# A minibinder on the helices of a sigma subunit

The binder covered a mostly helical surface of an RNA polymerase sigma subunit from Balneolaceae, where nonpolar side chains lay among charged ones. All structures and binding outcomes here were computed, not measured.

Target: MTEAEDNRLIEMSLRGDNSAFDVLVKRYELKMYRTALGIVKNKDAAKDVTQAGFIKCWRKLDTYNQAYKFYSWLYRIMVNEALNYVRDKKSHTKLRLHHSDGNNPYLMMLKKEESTSLAKAIGDLSVDYRVIIQLRHFEELSYQEIATVLNIEEKTVKSRLYTARMQLRDTLIGY

Starting binder: MRRRRRDERELDALIKLVARYLENSPNFEYLVKFLYRLLGDGSGISYEEFRERALAAYRARRRRRRRRRRRRR

A model of the two together, with the target as the first chain:
Amino acid sequence: MTEAEDNRLIEMSLRGDNSAFDVLVKRYELKMYRTALGIVKNKDAAKDVTQAGFIKCWRKLDTYNQAYKFYSWLYRIMVNEALNYVRDKKSHTKLRLHHSDGNNPYLMMLKKEESTSLAKAIGDLSVDYRVIIQLRHFEELSYQEIATVLNIEEKTVKSRLYTARMQLRDTLIGY
Amino acid sequence: MRRRRRDERELDALIKLVARYLENSPNFEYLVKFLYRLLGDGSGISYEEFRERALAAYRARRRRRRRRRRRRR
């Protein structure tokens, strides 16, 4: 699972080897689904977003710039797809049953009650804060990688993370 | 520095919350580091101090549970 392996699969895909692209999808689909789920907070929507994101990845594969890591470019596509979904649905849809922790390994380590409480606190953040918490703490991207994915300055990543973490603390201990 | 008394109360509350999260976890080392990065960074104390305080609070919770079990018998 190296950059060289991804770049080879991308090159083969661009030459018409559809099996090479299927290998890329298989390599990343669980990570992309987990990312989408953390943002849209709905399992069915996360599946749709993930599928739409890989279709877009396939259609735009010839625009991929190898100066950036493929997974960073893929995260950008996936996050944008998830944000588009959230914007289209507006806040009128209340899916309280979907404060899910089922695909998050850190939340699965907690007792059910505590896992639900932490997942709810994260889910109650605004979408911009949810995204950056997801990318930093669950996907473990560096500040620079997050800056590239979100197309923002690294100092904005740092300040937004600080604010998101403070809101989480206040929610969890300020009852 | 600013609001030192409030910051200490908030830190104590955070440590107690984290100790409760750790109570039933087989993955103490990973979970305490994850919780520090998510909730404890910016609290004004190092990871090492945070970890020690979380562990002390965790042990205190275990001691109280053992005493309650013995009193019921």
């Amino acid at each position: 699972m190296t950059e060289a392996e991804d770049n080879r699969l991308i090159e083969m895909s661009l030459r018409g080897d559809n099996s090479a692209f299927d290998v890329l999808v298989k390599r990343y689909e669980l990570k992309m689904y987990r990312t989408a789920l953390g943002i849209v907070k709905n399992k069915d929507a996360a599946k749709d977003v993930t599928q739409a994101g890989f279709i877009k990845c396939w259609r735009k594969l010839d625009t991929y710039n190898q100066a950036y890591k493929f997974y960073s470019w893929l995260y950008r596509i996936m996050v944008n797809e998830a944000l588009n979904y959230v914007r289209d649905k507006k806040s009128h849809t209340k899916l309280r049953l979907h404060h899910s922790d089922g695909n998050n390994p850190y939340l699965m380590m907690l007792k059910k009650e505590e896992s639900t409480s932490l997942a709810k606190a994260i889910g109650d953040l605004s979408v911009d804060y949810r995204v950056i918490i997801q990318l930093r703490h669950f996907e473990e991207l560096s500040y620079q990688e997050i800056a590239t994915v979100l197309n923002i300055e690294e100092k904005t990543v740092k300040s937004r993370l600080y604010t998101a973490r403070m809101q989480l603390r206040d929610t969890l201990i300020g009852y | 520095m600013r609001r030192r008394r409030r910051d200490e109360r908030e830190l104590d509350a955070l440590i107690k919350l984290v100790a409760r999260y750790l109570e039933n976890s087989p993955n103490f080392e990973y979970l305490v580091k994850f919780l520090y990065r998510l909730l404890g960074d910016g609290s004004g104390i190092s990871y090492e101090e945070f970890r020690e305080r979380a562990l002390a609070a965790y042990r205190a919770r275990r001691r109280r549970r053992r005493r309650r079990r013995r009193r019921r018998r």

The binder had 73 residues, so every residue numbered above 100 belongs to the target. At the start, binder helix 1 lay against L110, E114, R169, L172 and I173, while helix 2 reached Y106, L118, I133, H137, F138 and the stretch from R165 to L172. Each variant was compared with its parent, the best design up to that point.

## 1. Y21F + L38D + L39Y

The predicted effect of Y21F + L38D + L39Y on binding was strongly unfavorable, and the variant had no reliable pose. In the parent, Y21 touched target L110 and E114, L38 nestled among L118, I133, H137 and L168, and L39 met L168 and L172. Burying aspartate among L38's largely nonpolar neighbors was a plausible cost, though not separable from the other mutations.

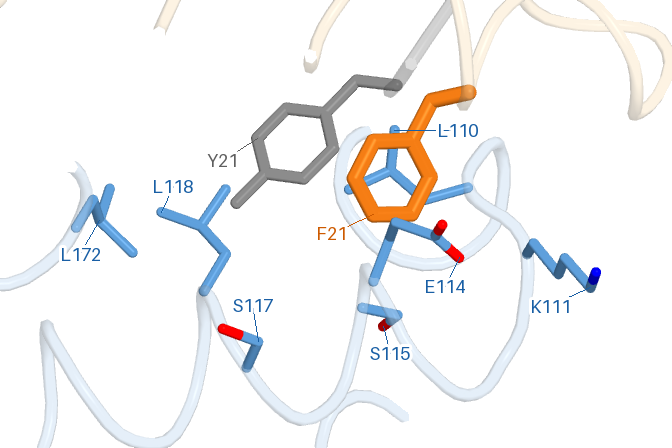
Y21F overlaid on the parent's pose near target L110, E114 and L118, with the old side chain gray, the new one orange and target residues blue. Here and below, any dashes link polar atoms that lie close in one sampled model; the discussion ignores those that don't recur across predictions.

## 2. A13Q + L31D + L38A

With A13Q + L31D + L38A in place, the binder was predicted to fall far short of the parent, and its placement was uncertain. A13 had rested on target I173, and L31 on L110. Two nonpolar contacts received polar side chains while position 38 lost most of its bulk, so several losses may have added up.

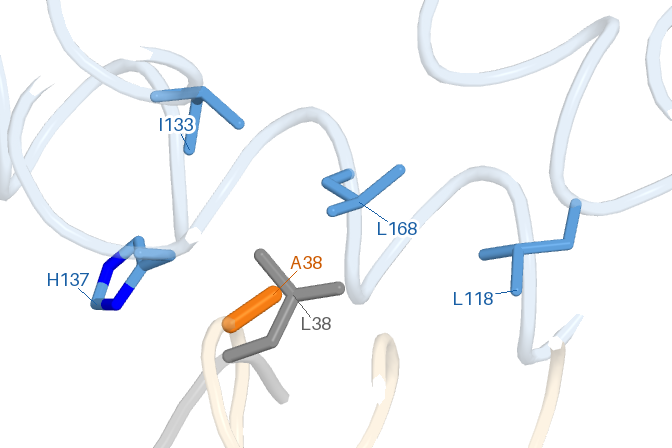
L38A beside target L118, I133, H137 and L168.

## 3. L17V + F34K

The computed verdict on L17V + F34K was weaker binding, with no dependable pose. L17 had lain against target L172 and I173, and F34 against Y106, H137 and F138. Valine shortened the first contact residue, and lysine offered a flexible, charged chain where rings had met a ring, probably a poor substitute.

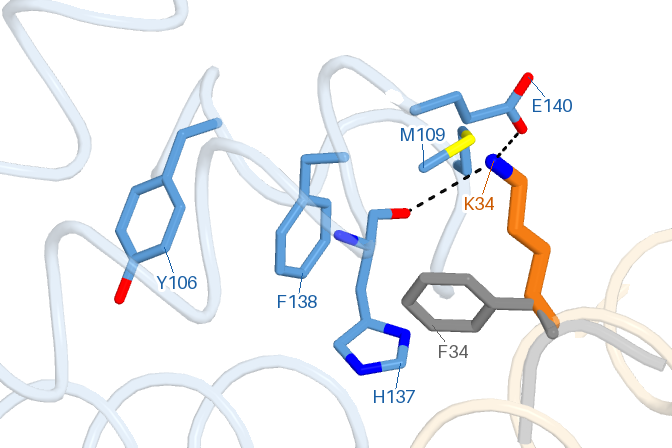
F34K near target Y106, H137 and F138.

## 4. F34K + R37E

F34K + R37E had a very unfavorable predicted effect, and the model could not place the binder with confidence. R37, in helix 2, had hydrogen bonded to the backbone of target R165. Glutamate cannot donate such a bond, which may have compounded the loss of the F34 ring.

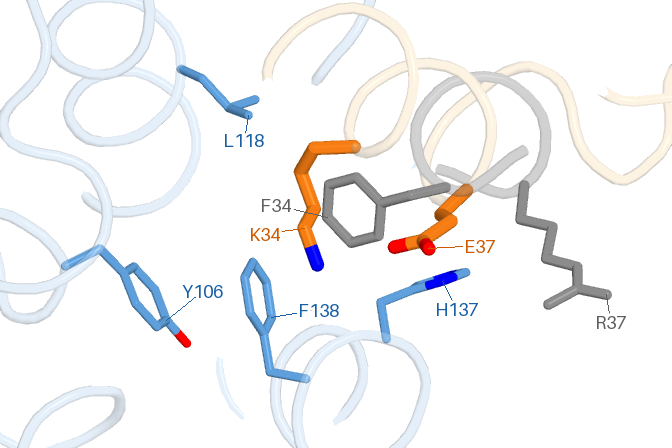
F34K + R37E with target Y106, L118, H137 and F138.

## 5. A13G + L14S + L17I

Carrying A13G + L14S + L17I, the binder appeared in the model to bind far less well, without a settled pose. These helix 1 residues had covered target R169, L172 and I173. Glycine and serine offer less nonpolar surface, and all three replacements favor helix less, so both packing and fold may have suffered.

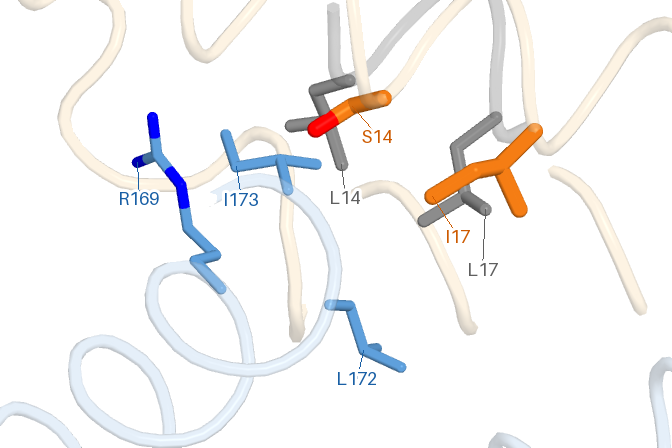
L17I and L14S overlaid on the parent's pose by target R169, L172 and I173.

## 6. Y21R + L31I + D41R

For Y21R + L31I + D41R, predicted binding worsened sharply and no trustworthy pose emerged. Y21 and L31 had both touched target L110, and D41 had formed a salt bridge with R165. Arginine at 41 would face another positive charge, a likely penalty, although the other two mutations could also have contributed.

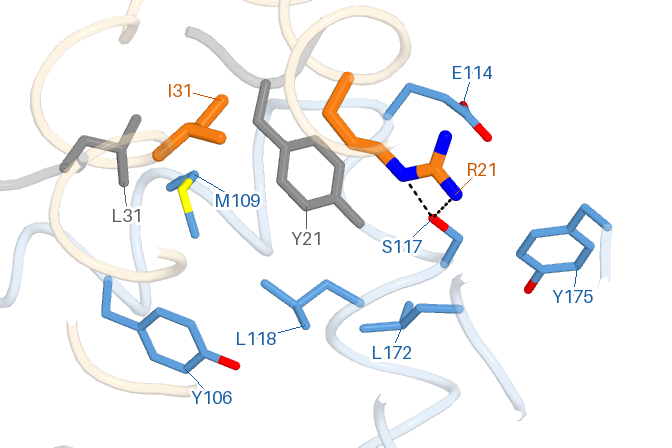
Y21R and L31I near target M109, E114 and L118.

## 7. L17V + N27A + D41G

The modelled effect of L17V + N27A + D41G was unfavorable, and the pose was unreliable. Besides shortening residue 17, the variant trimmed loop residue N27, which had leaned on target M109, and removed the acid paired with R165. Which change mattered most remained open.

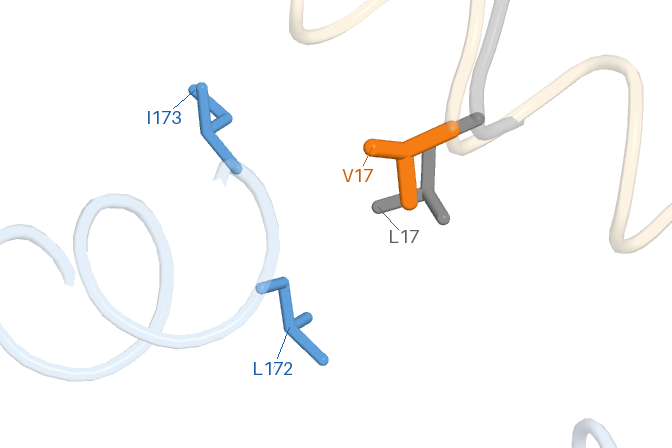
L17V next to target L172 and I173.

## 8. E10Q + R20V + Y21F

With E10Q + R20V + Y21F, the binder was expected to underperform the parent. V20 still touched target E114 but could not form R20's salt bridge, the most evident chemical loss. F21 retained the contacts with L110 and E114. Q10, like E10, only grazed the target, and A13 lost its contact with I173.

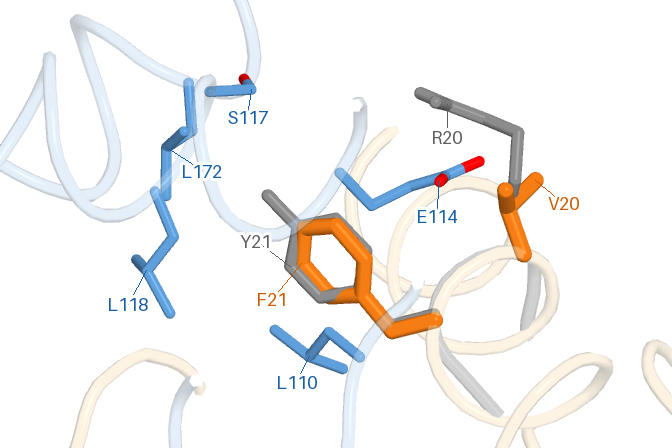
Y21F and R20V near target L110, E114 and L118.

## 9. L39F + S43Q

The prediction for L39F + S43Q was much weaker binding, with no credible pose. L39 had fitted against target L168 and L172 and made a backbone hydrogen bond to R169, which S43 merely brushed. Both replacements were larger and may have crowded helix 2 away from this target helix.

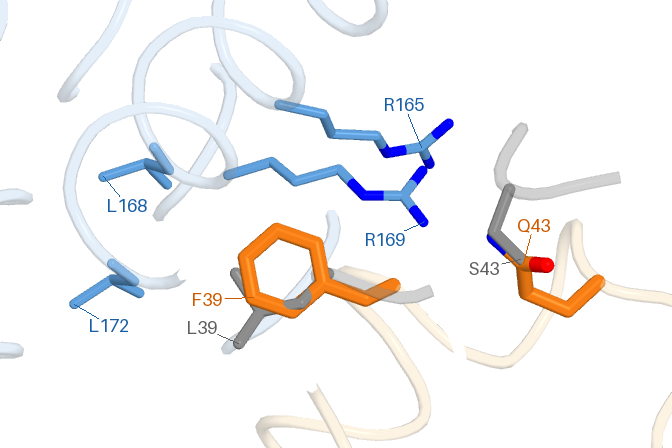
L39F and S43Q facing target R165, L168, R169 and L172.

## 10. P26G + L31M + D41E

P26G + L31M + D41E had a favorable predicted effect. Loop residue P26 had made no lasting contact, whereas G26 formed a backbone-to-backbone hydrogen bond with target M109, perhaps because glycine freed the loop and supplied the amide hydrogen that proline lacks. M31 reached M109 as well as L110, E41 preserved the salt bridge to R165, and N24 gained contact with E114. All three mutations were carried forward, their individual contributions unknown.

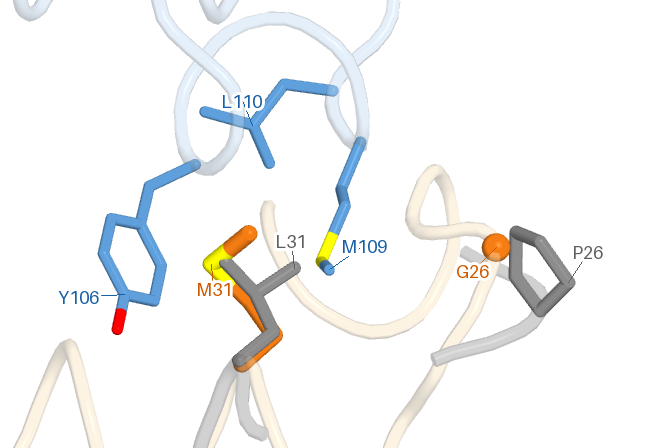
L31M and P26G beside target Y106, M109 and L110.

## 11. L14F + L39Y

With L14F + L39Y, the binder was predicted to trail its new parent by a wide margin, and could not be positioned reliably. L14 had touched target I173, and L39 had touched L168, R169 and L172. Every variant with a ring at 39 had fared badly, suggesting limited room there, though each also carried other mutations.

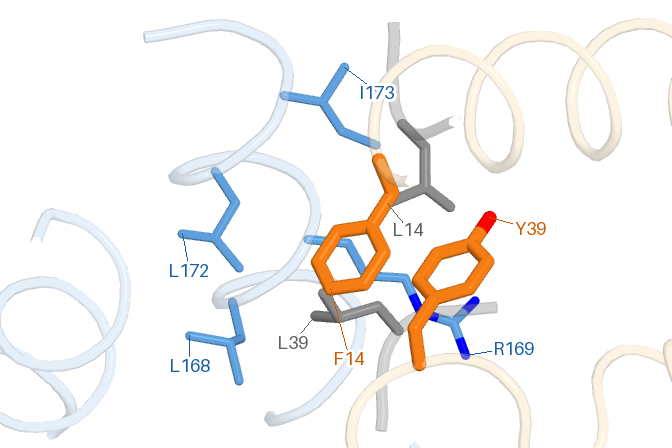
L39Y and L14F near target L168, R169, L172 and I173.

## 12. L17V + G42I

The computed verdict on L17V + G42I was improved binding, and this variant became the parent. G42 had offered only a backbone hydrogen bond to target R169. I42 packed against Y162, R165 and M166, apparently covering an unused patch with nonpolar bulk. V17 kept L172 but lost I173, and its presence here showed that valine could be tolerated despite variants 3 and 7.

Elsewhere, binder R20 gained packing with E114, Y21 reached L118, and S43 hydrogen bonded to R169. N24 let go of E114, and G26 and Y30 of M109.

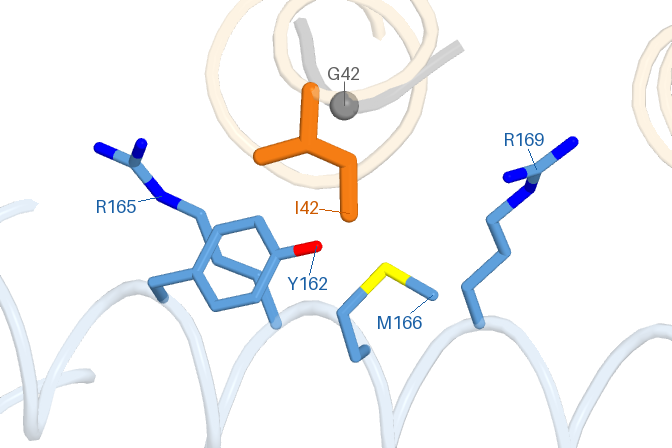
G42I among target Y162, R165, M166 and R169.

## 13. V17F + Y21G + F34T

The predicted effect of V17F + Y21G + F34T was severely unfavorable, leaving the pose undetermined. Y21 had packed against target E114 and L118 and hydrogen bonded to their backbone, while F34 had met H137 and F138. Removing both rings probably left gaps, and phenylalanine at 17 may have been too bulky beside L172.

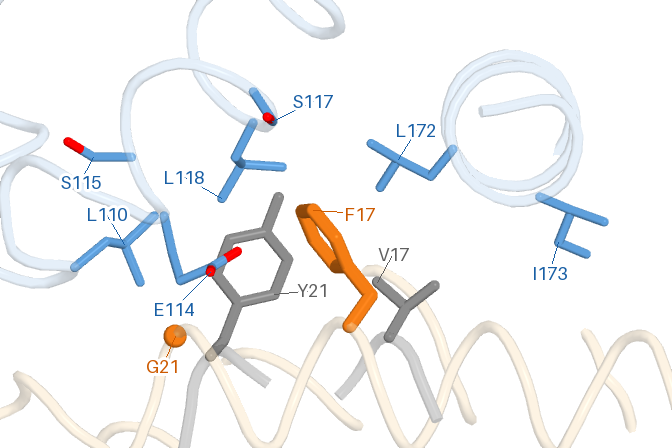
Y21G and V17F near target E114, L118, L172 and I173.

## 14. A13K + Y21L

With A13K + Y21L, the binder was predicted to outbind the parent, and both mutations were kept. K13 touched target I173 as alanine had, presumably through its aliphatic stem. L21 retained E114 but gave up L118 and tyrosine's hydrogen bonds. V17 regained I173 and N24 regained E114, while L14 lost I173. Helix 1 may have settled differently, but these contacts did not clearly explain the gain.

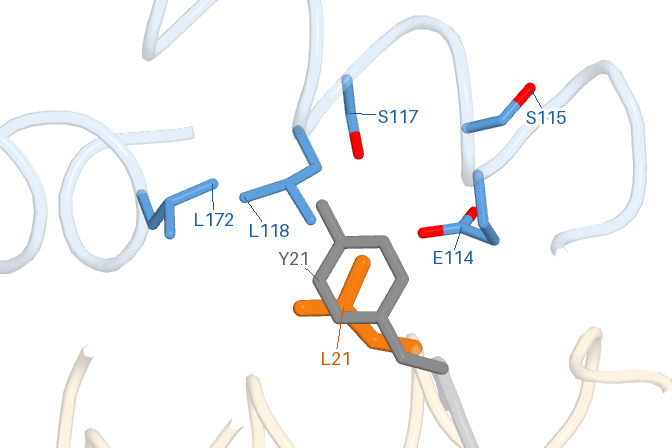
Y21L beside target E114, S117 and L118.

## 15. F34K + L35G

For F34K + L35G, modelled binding worsened greatly, and no convincing pose was found. Lysine again displaced the ring next to target H137 and F138. L35 had only skimmed L118, so any additional cost of glycine more likely came from destabilizing helix 2.

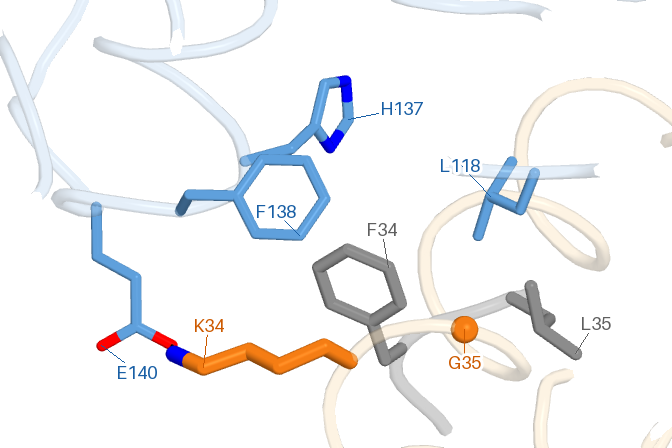
F34K and L35G near target L118, H137 and F138.

## 16. R20I + I42R

R20I + I42R had an unfavorable computed effect on binding. I20 made no persistent contact, forfeiting R20's packing and salt bridge with target E114. R42 kept only Y162 from isoleucine's contacts with Y162, R165, M166 and R169, possibly because the two target arginines repelled it. Either loss could have accounted for the decline.

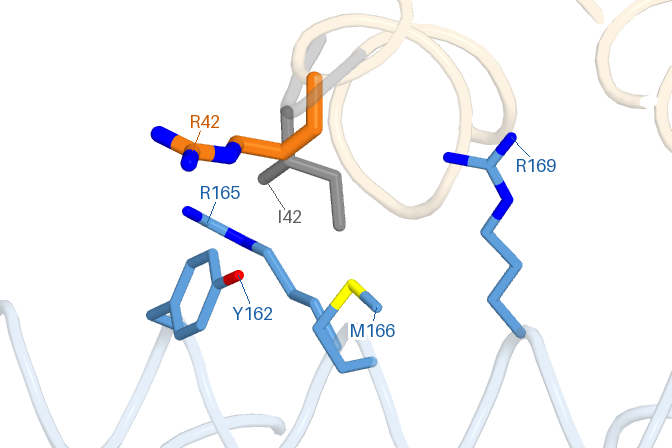
I42R with target Y162, R165, M166 and R169.

## 17. F34M + L38N

Bearing F34M + L38N, the binder was expected to perform far below the parent, and its pose was in doubt. Methionine lacked the flat ring that had met target H137 and F138. Asparagine brought a polar amide to L38's place against I133, H137 and L168, where it would probably find few hydrogen-bond partners.

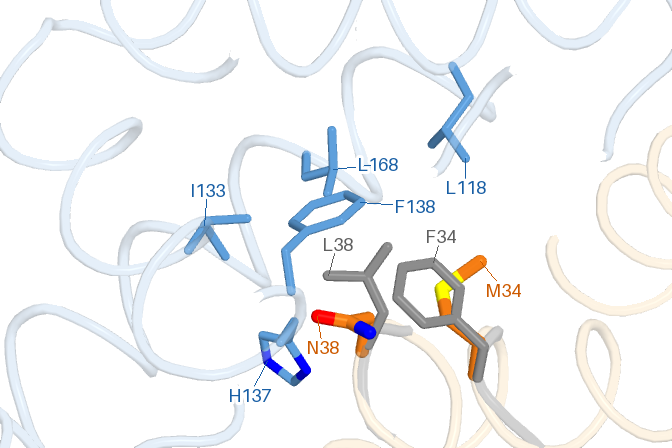
L38N and F34M overlaid on the parent's pose by target I133, H137, F138 and L168.

## 18. N24T + R37A

With N24T + R37A, predicted binding held about steady, and the parent was retained. N24 had packed on target K111 and E114 and shared a backbone hydrogen bond with K111, whereas T24 only grazed K112. A37, like R37, made marginal contact with H137 and R165. R20 and L21 lost E114, salt bridge included, while L38 gained L118. The even result suggested that the E114 contacts were not indispensable.

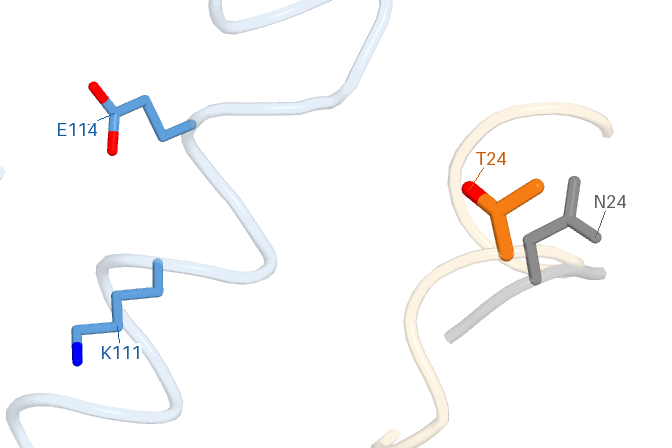
N24T near target K111 and E114.

## What the predictions favor

The best design was variant 14, which combined A13K, L17V, Y21L, P26G, L31M, D41E and G42I. It was predicted to bind far better than the starting design, with a confidently modelled interface.

Final binder: MRRRRRDERELDKLIKVVARLLENSGNFEYMVKFLYRLLGEISGISYEEFRERALAAYRARRRRRRRRRRRRR

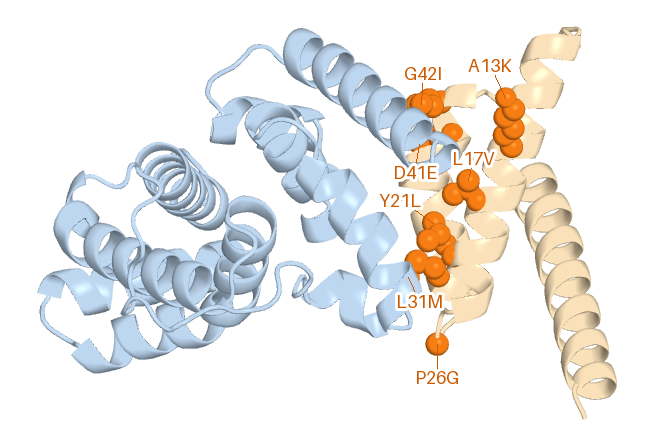
The final complex, with the target pale blue, the binder pale orange and side chains that differ from the start shown as orange spheres.

Because mutations always came in groups, preferences at single positions remained inferences. The predictions favored a nonpolar core on binder helix 2: an aromatic ring at 34 against target H137 and F138, leucine at 38 against I133, H137 and L168, leucine at 39 against L168, R169 and L172, and isoleucine at 42 across Y162, R165, M166 and R169. S43 added a hydrogen bond to R169.

On helix 1, they favored aliphatic side chains at 14, 17 and 21, facing R169, L172, I173 and E114, and accepted lysine at 13 beside I173. R20 supplied a salt bridge to E114, helpful perhaps but not essential. Around the loop, glycine at 26 and methionine at 31 suited target M109 and L110. An acid at 41 accompanied every gain, although its salt bridge was not among the final contacts.

The predictions argued against losing the ring at 34, small or polar residues at 38, aromatic residues at 39, arginine at 41 or 42 near the target's own arginines, and new glycines within the helices.